# Reshaping a minibinder against a DUF86 domain-containing protein

A methionine, with its long, flexible, sulfur-bearing side chain, sat among small hydrophobic residues and charged neighbours on a largely helical patch of the target, a DUF86 domain-containing protein from an Actinomycetes bacterium. A 63-residue minibinder was edited against this patch, with each round building on the best design so far, called the current lead. All structures and effects described here were predicted by computation, and none was tested experimentally.

Target sequence: MTRSDDQRIADILDACDELEGVVGMRADGLTPDVVLLRAAERLLEIIGEAANSLSEAGAKQHPDLHWRSIARLRIVLAHHYHRTDPSLIWSYATEQAPALAAALRG

Starting binder sequence: SRRRYFMILGKIVLEEYKEEGDEEAFRKMAKIIYEALKNLKDDDDDDDDDVDDFLKYLKKIIE

Backbone model:
Amino acid sequence: MTRSDDQRIADILDACDELEGVVGMRADGLTPDVVLLRAAERLLEIIGEAANSLSEAGAKQHPDLHWRSIARLRIVLAHHYHRTDPSLIWSYATEQAPALAAALRG
Amino acid sequence: SRRRYFMILGKIVLEEYKEEGDEEAFRKMAKIIYEALKNLKDDDDDDDDDVDDFLKYLKKIIE
């Protein structure tokens, strides 16, 4: 049995909230940046996976969101070959993830 | 708490290294997380059982 679209949206929001915490810890300067970067990468990958798993009906509930682009995060963040540029990760975490969470909450 | 939140992030990160299969990198990351968590101070109380358990787990990986 697969998870519902509601649960997939909840997973995205939870990951966005976790990302906000990661950004906050980074700003404090007390935590090793390598740990925070890897956490951010995984959280963004979770967002992409949840977005990729949404049904057409689930995606239509938020038609202003470019779900294809959001789902592409899992491809961009694949660890098999290369780590993603840290500046891109932080750009996603500080700009795009908060915007996504705001759009989902309405 | 700050220590509990870092423990949660540390678990996420450590699982990623475990899946990659590089045991040396896994152990090195566990050491980084261990030292950071040990040195991280909360406002109130550091007798969080979950954090203590995680620290013991990390120490076992390092050794």

In the starting model, the binder's first helix ran from the target's Met25, past Val22 and Ala39, to Arg38 and Arg42. Its second helix rested on the target's Pro32, Val34 and Val35. Every edit below refers to the binder.

## Round 1: p.Arg2Glu and p.Val13Leu

Swapped into the starting design, p.Arg2Glu and p.Val13Leu impaired predicted binding. On the binder's first helix, Arg2 had only grazed target Met25 and Leu30, while Val13 had rested against target Arg38 and Ala39. The variant could not be placed reliably, so its contacts were unknown. The charge reversal, the larger leucine or both may have been responsible, and the starting design remained the current lead.

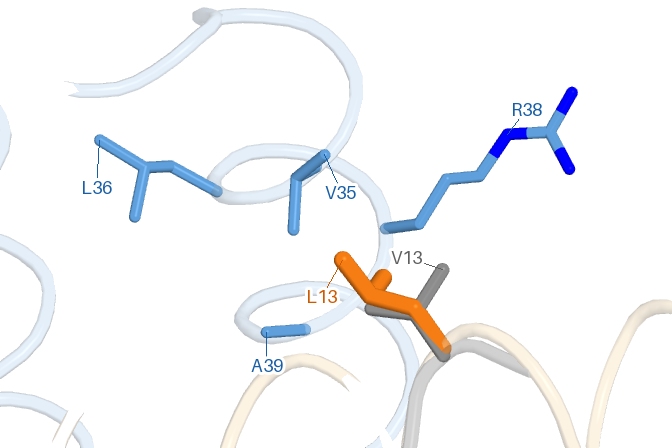
The p.Val13Leu edit, laid onto the earlier design's pose, with the old side chain in gray, the new one in orange and target Val35, Leu36, Arg38 and Ala39 in blue. The close-ups each come from a single predicted structure, whose polar contacts are dashed; the discussion ignores those that don't recur across predictions.

## Round 2: p.Val13Ile and p.Glu20Gln

When p.Val13Ile and p.Glu20Gln were put into the binder, modelled affinity fell. Isoleucine kept valine's branched shape but added a carbon opposite target Arg38 and Ala39. Glutamine removed a negative charge that had lain just within reach of target Arg38 and His79. No dependable pose emerged, and crowding could not be separated from lost electrostatic attraction. Both edits were dropped.

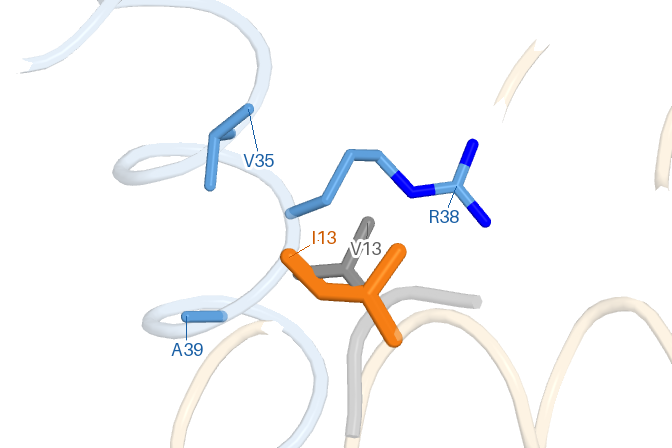
The p.Val13Ile edit beside target Val35, Arg38 and Ala39.

## Round 3: p.Tyr5Leu and p.Phe6Leu

The variant carrying p.Tyr5Leu and p.Phe6Leu was predicted to gain affinity. Early in the binder's first helix, Tyr5 had lain against target Gly21 and Met25 and hydrogen-bonded to the backbone of target Glu18 and Val22. Leu5 kept the packing without the hydrogen bonds. Binder Phe6 had spanned target Met25, Thr31 and Val35, whereas Leu6 touched only Met25. Elsewhere, binder Leu40 settled against target Leu30.

The design thus improved despite giving up contacts. Smaller aliphatic side chains may have let the helix sit more comfortably around the methionine, although neither edit could be credited alone. Both were carried forward.

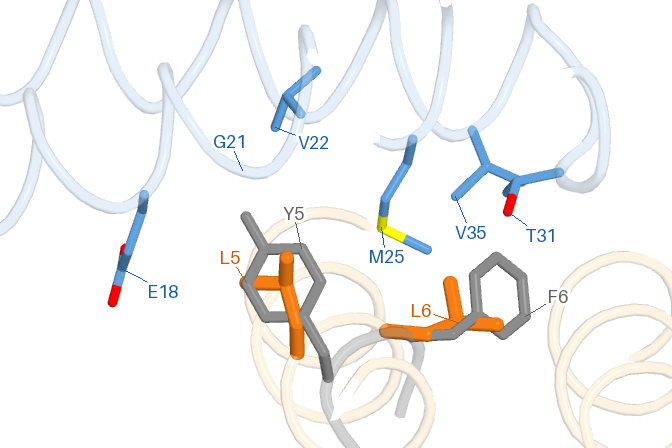
The p.Tyr5Leu and p.Phe6Leu edits with target Glu18, Gly21, Val22, Met25, Thr31 and Val35.

## Round 4: p.Leu9Ala

Introduced into the current lead, p.Leu9Ala severely impaired predicted binding. Leu9 had reached from the binder's first helix to target Val22 and Ala39, and the alanine variant had no trustworthy pose. Small target side chains often leave a hollow for a partner to fill, and alanine's methyl group was probably too short for the job. Leu9 stayed.

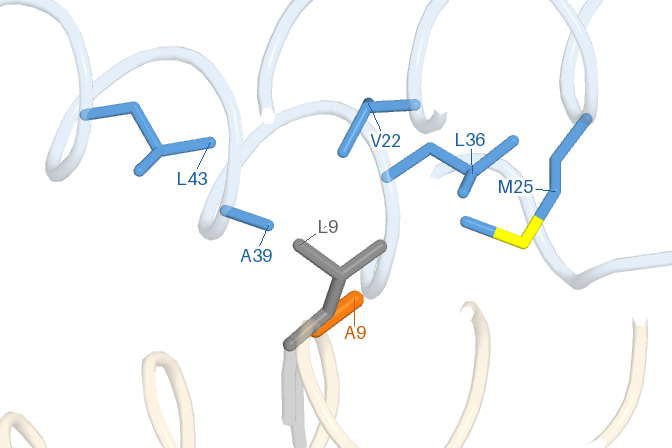
The p.Leu9Ala edit among target Val22, Met25, Leu36, Ala39 and Leu43.

## Round 5: p.Leu5Phe and p.Leu6Ala

When p.Leu5Phe and p.Leu6Ala went into the binder, computed affinity fell sharply. Both leucines had touched target Met25, with Leu5 also covering target Gly21, and without them the binder's placement became uncertain. A rigid ring at position 5 may have fitted poorly, or alanine at position 6 may have left the methionine uncovered. The paired change could not distinguish these possibilities, and both leucines were retained.

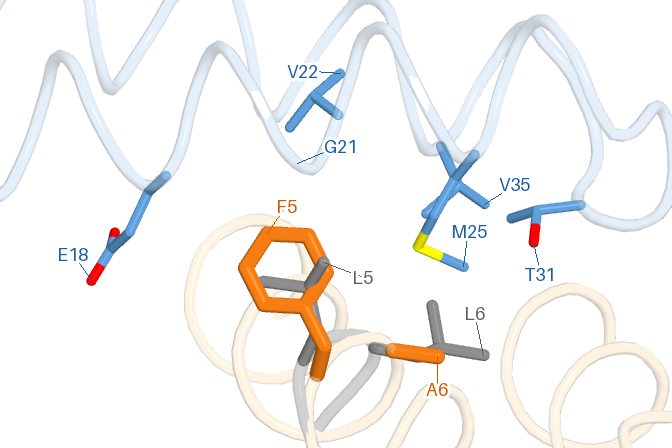
The p.Leu5Phe and p.Leu6Ala edits with target Glu18, Gly21, Val22, Met25, Thr31 and Val35.

## Round 6: p.Leu6Tyr

The p.Leu6Tyr variant was expected to lose affinity. Tyrosine kept leucine's contact with target Met25 and extended to target Thr31 and Val35, as the original phenylalanine had. Farther away, however, packing was lost between binder Tyr17 and target Arg38, binder Ile32 and target Pro32, and binder Leu40 and target Leu30.

That last contact had also been absent with Phe6, suggesting that a ring here shifted the rest of the binder. A local gain has to be weighed against the whole interface. Leu6 was kept.

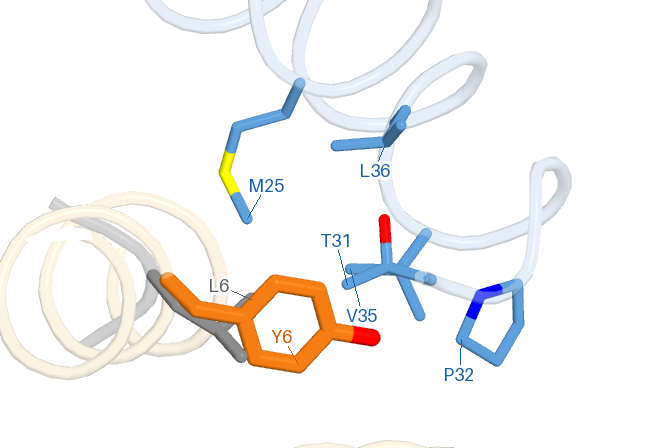
The p.Leu6Tyr edit near target Met25, Thr31, Pro32, Val35 and Leu36.

## Round 7: p.Val13Met

Swapped into the current lead, p.Val13Met greatly weakened modelled binding. The binder's compact valine had fitted against target Arg38 and Ala39, but the longer methionine yielded no reliable arrangement. Because this edit came alone, it pointed more directly than the leucine and isoleucine variants to limited room at position 13. It was discarded.

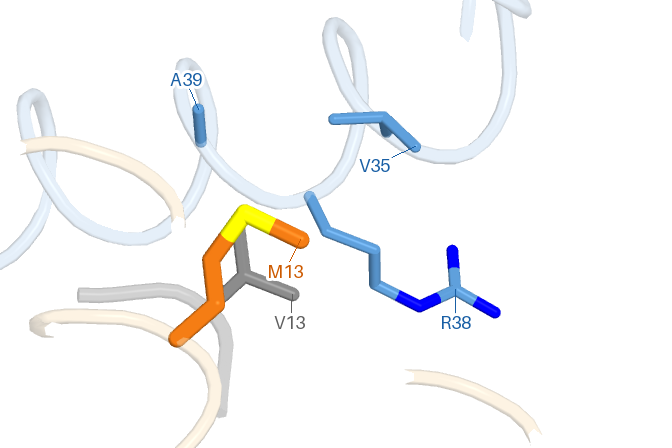
The p.Val13Met edit facing target Val35, Arg38 and Ala39.

## Round 8: p.Met29Arg

When p.Met29Arg was put into the binder, predicted affinity dropped steeply. Met29, on the binder's second helix, had made a hydrophobic contact with target Val34. The arginine variant could not be positioned with confidence, plausibly because a charged group is costly to strip of water and press against a nonpolar surface. The current lead kept its methionine.

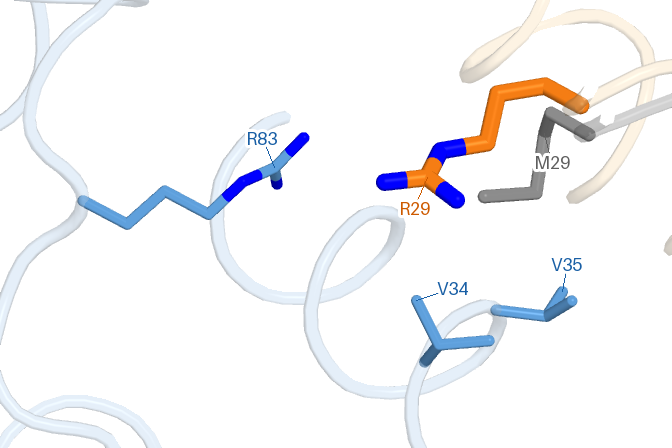
The p.Met29Arg edit with target Val34, Val35 and Arg83.

## Round 9: p.Ile12Leu

The p.Ile12Leu variant was computed to gain affinity. On the binder's first helix, Ile12 had leaned on target Arg42, and Leu12 preserved that contact while also reaching target Leu43. The two side chains are isomers, but leucine branches farther from the backbone and generally favors helices more. Better reach and helix preference could each have contributed. This variant became the current lead.

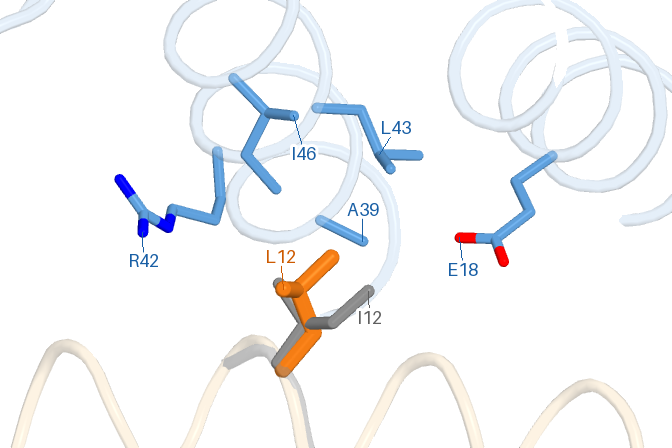
The p.Ile12Leu edit among target Glu18, Ala39, Arg42, Leu43 and Ile46.

## Round 10: p.Val13Glu

Placed in the current lead, p.Val13Glu strongly impaired predicted binding. An acid might seem a natural partner for target Arg38, but the binder's valine had packed against both that residue and target Ala39, and glutamate produced no credible pose. Together with the earlier substitutions, this suggested a snug, nonpolar spot unsuited to extra length or charge. Val13 remained.

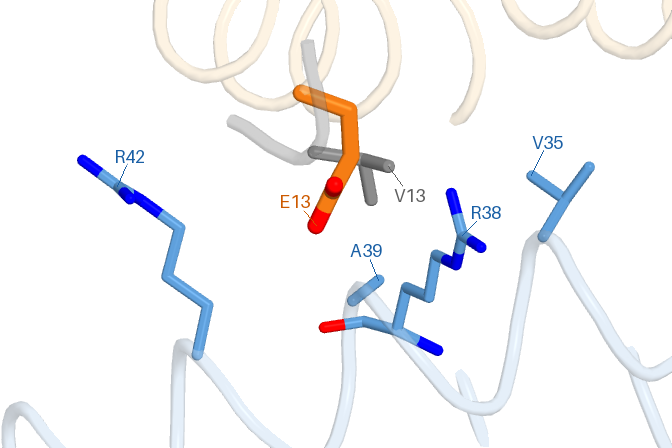
The p.Val13Glu edit beside target Val35, Arg38, Ala39 and Arg42.

## Round 11: p.Ile8Phe

When p.Ile8Phe was put into the binder, modelled affinity held about level. Ile8, on the binder's first helix, had scarcely reached target Glu18, whereas phenylalanine lay against it. A nonpolar ring offers little to a carboxylate, which may explain why the closer contact brought no clear benefit. The edit was not adopted.

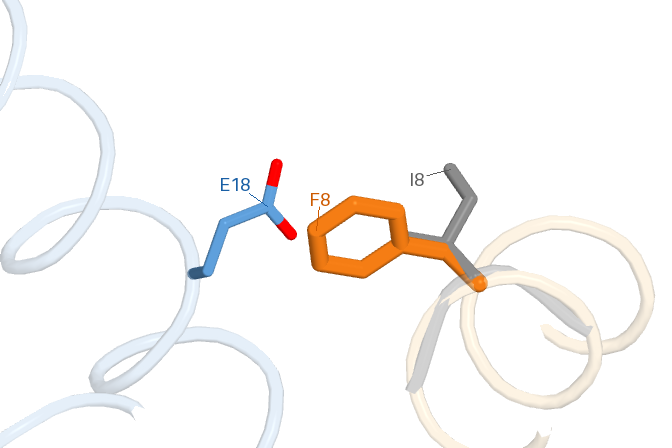
The p.Ile8Phe edit next to target Glu18.

## Round 12: p.Leu9Ser

The p.Leu9Ser variant was predicted to lose a great deal of affinity. Where leucine had nestled against target Val22 and Ala39, serine merely brushed those residues and target Glu18 and Met25. Binder Ile8 picked up contact with Glu18, but binder Leu6 lost its hold on Met25. As with alanine, shortening this side chain seemed to remove a hydrophobic anchor, so the current lead was unchanged.

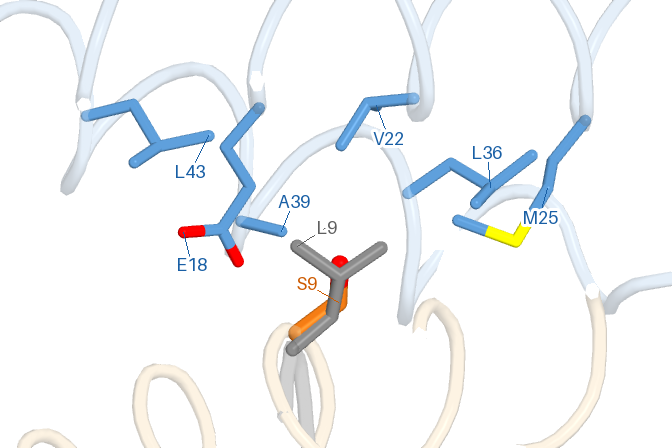
The p.Leu9Ser edit among target Glu18, Val22, Met25, Leu36, Ala39 and Leu43.

## Round 13: p.Ile8Arg

Swapped into the current lead, p.Ile8Arg boosted predicted binding. Isoleucine's glancing contact with target Glu18 gave way to a salt bridge, and another bridge appeared between binder Glu16 and target Arg42. Phenylalanine had reached the same glutamate to little effect, so complementary charge probably mattered more here than contact alone. Arg8 was carried forward.

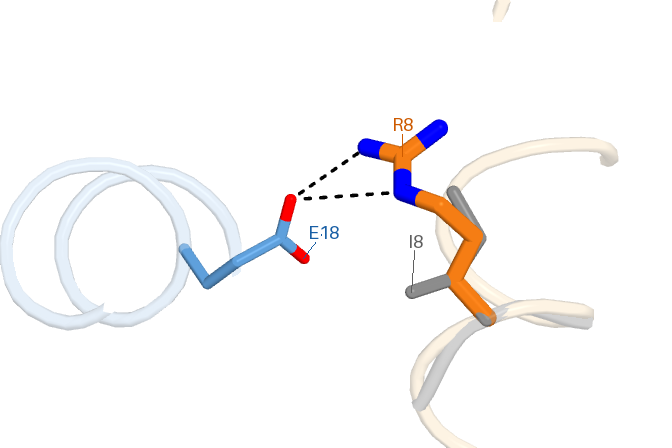
The p.Ile8Arg edit next to target Glu18.

## Round 14: p.Glu16Asp and p.Lys28Tyr

When p.Glu16Asp and p.Lys28Tyr entered the binder, computed affinity fell. On the binder's first helix, Glu16 had paired with target Arg42 while lying near the like-charged target Glu45. The shorter aspartate paired with target Arg38 instead. Position 28, on the second helix, made no lasting target contact as either lysine or tyrosine.

The new salt bridge may have been a poorer substitute, or the tyrosine may have affected the binder's own structure. Neither edit was kept.

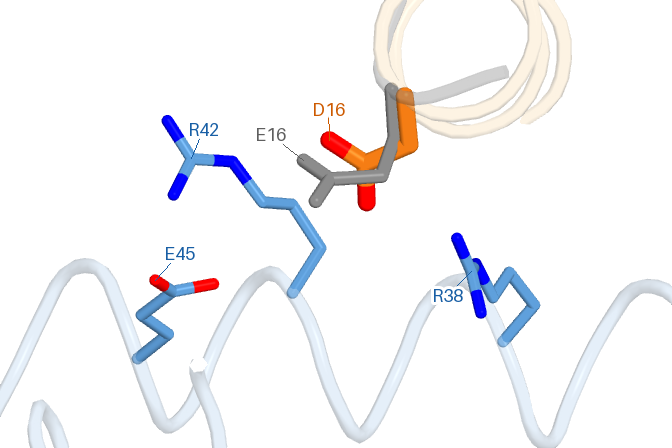
The p.Glu16Asp edit with target Arg38, Arg42 and Glu45.

## Round 15: p.Lys18Ala and p.Leu58Gln

The variant with p.Lys18Ala and p.Leu58Gln was expected to lose affinity. These positions, on the binder's first and third helices, had no consistent contact with the target before or after, so the contacts did not explain the result. An effect on the binder's fold was possible, and both edits were set aside.

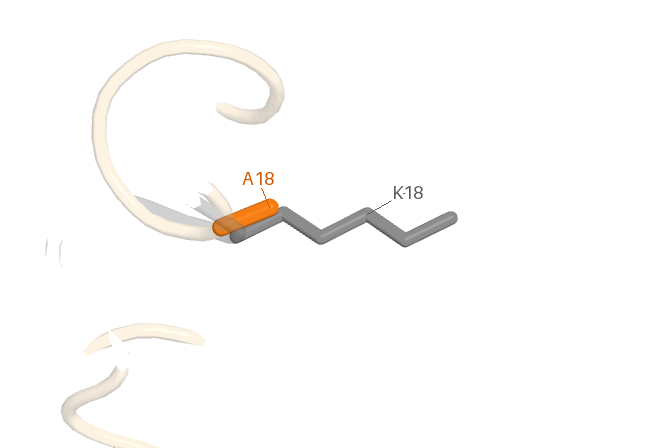
The p.Lys18Ala edit, with no target residue close enough to be drawn.

## Round 16: p.Lys60Arg

Introduced into the current lead, p.Lys60Arg left modelled binding essentially unaltered. It exchanged one positive side chain for another on the binder's third helix, and neither engaged the target steadily. Lysine was retained.

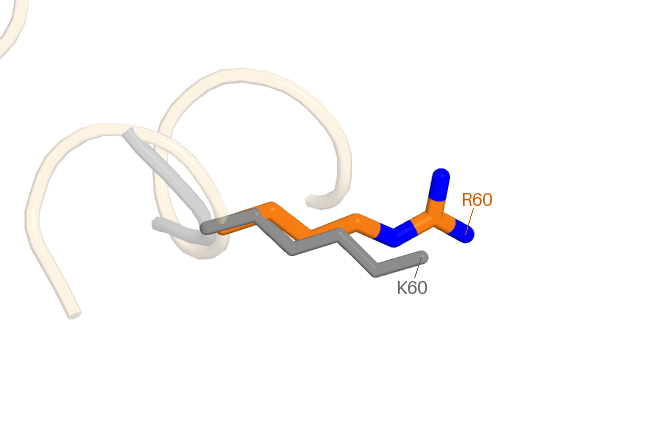
The p.Lys60Arg edit, with no target residue near enough to appear.

## Round 17: p.Asn39Phe and p.Leu58Gln

When p.Asn39Phe and p.Leu58Gln were put into the binder, predicted affinity fell. Asn39, on the binder's second helix, had made no persistent target contact, while phenylalanine reached target Leu30. Binder Leu6 also gained contact with target Thr31, and position 58 still had no steady partner on the target.

The added packing did not explain the decline. Both variants containing p.Leu58Gln had lost ground, hinting that this leucine supported the binder's fold, but that edit was never tried alone. Neither change was carried forward.

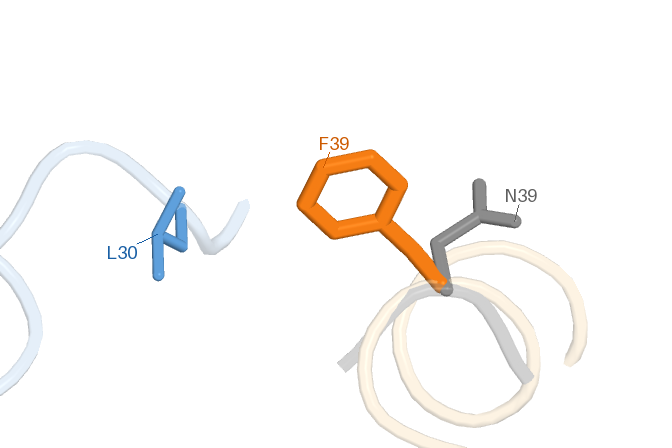
The p.Asn39Phe edit beside target Leu30.

## The resulting design

The best design overall combined p.Tyr5Leu, p.Phe6Leu, p.Ile8Arg and p.Ile12Leu. It was predicted to bind far better than the starting design, and its interface was modelled with confidence.

Final binder sequence: SRRRLLMRLGKLVLEEYKEEGDEEAFRKMAKIIYEALKNLKDDDDDDDDDVDDFLKYLKKIIE

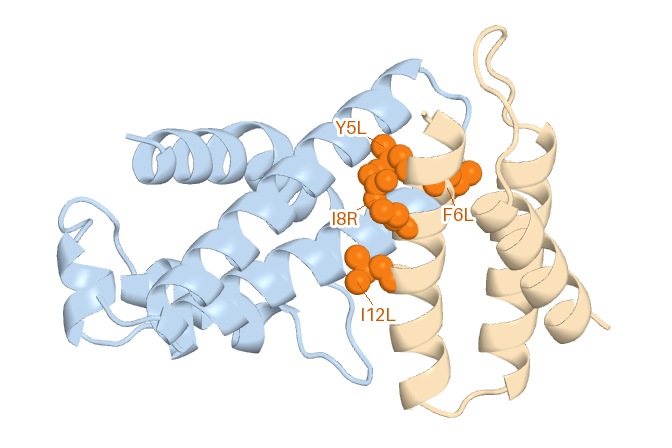
The whole final complex, with the target in pale blue, the binder in pale orange and the side chains that differ from the start as orange spheres.

## What this target wanted from a binder

The predictions favored an aliphatic face on the binder's first helix, with each side chain sized to its place. Leucines at positions 5 and 6 met target Met25, Leu9 bridged target Val22 and Ala39, and Leu12 reached target Arg42 and Leu43. At position 13, against target Arg38 and Ala39, no variant matched the compact valine.

Along the edges, the models favored complementary charges. Binder Arg8 paired with target Glu18, binder Glu16 with target Arg42, and binder Arg2 with target Asp28, while binder Tyr17 hydrogen-bonded to target Arg38. Of these, only Arg8 was assessed through a single edit. A further hydrophobic patch, formed by binder Met29, Ile32, Ile33, Ala36 and Leu40, covered target Leu30, Pro32, Val34 and Val35.

The predictions argued most strongly against shrinking position 9, placing a longer or charged side chain at position 13, and putting arginine at position 29. They also disfavored tyrosine at position 6 and, less certainly, glutamine at position 58. Added aromatic contact brought no predicted gain in the variants tried, whereas closely matched shape and charge did.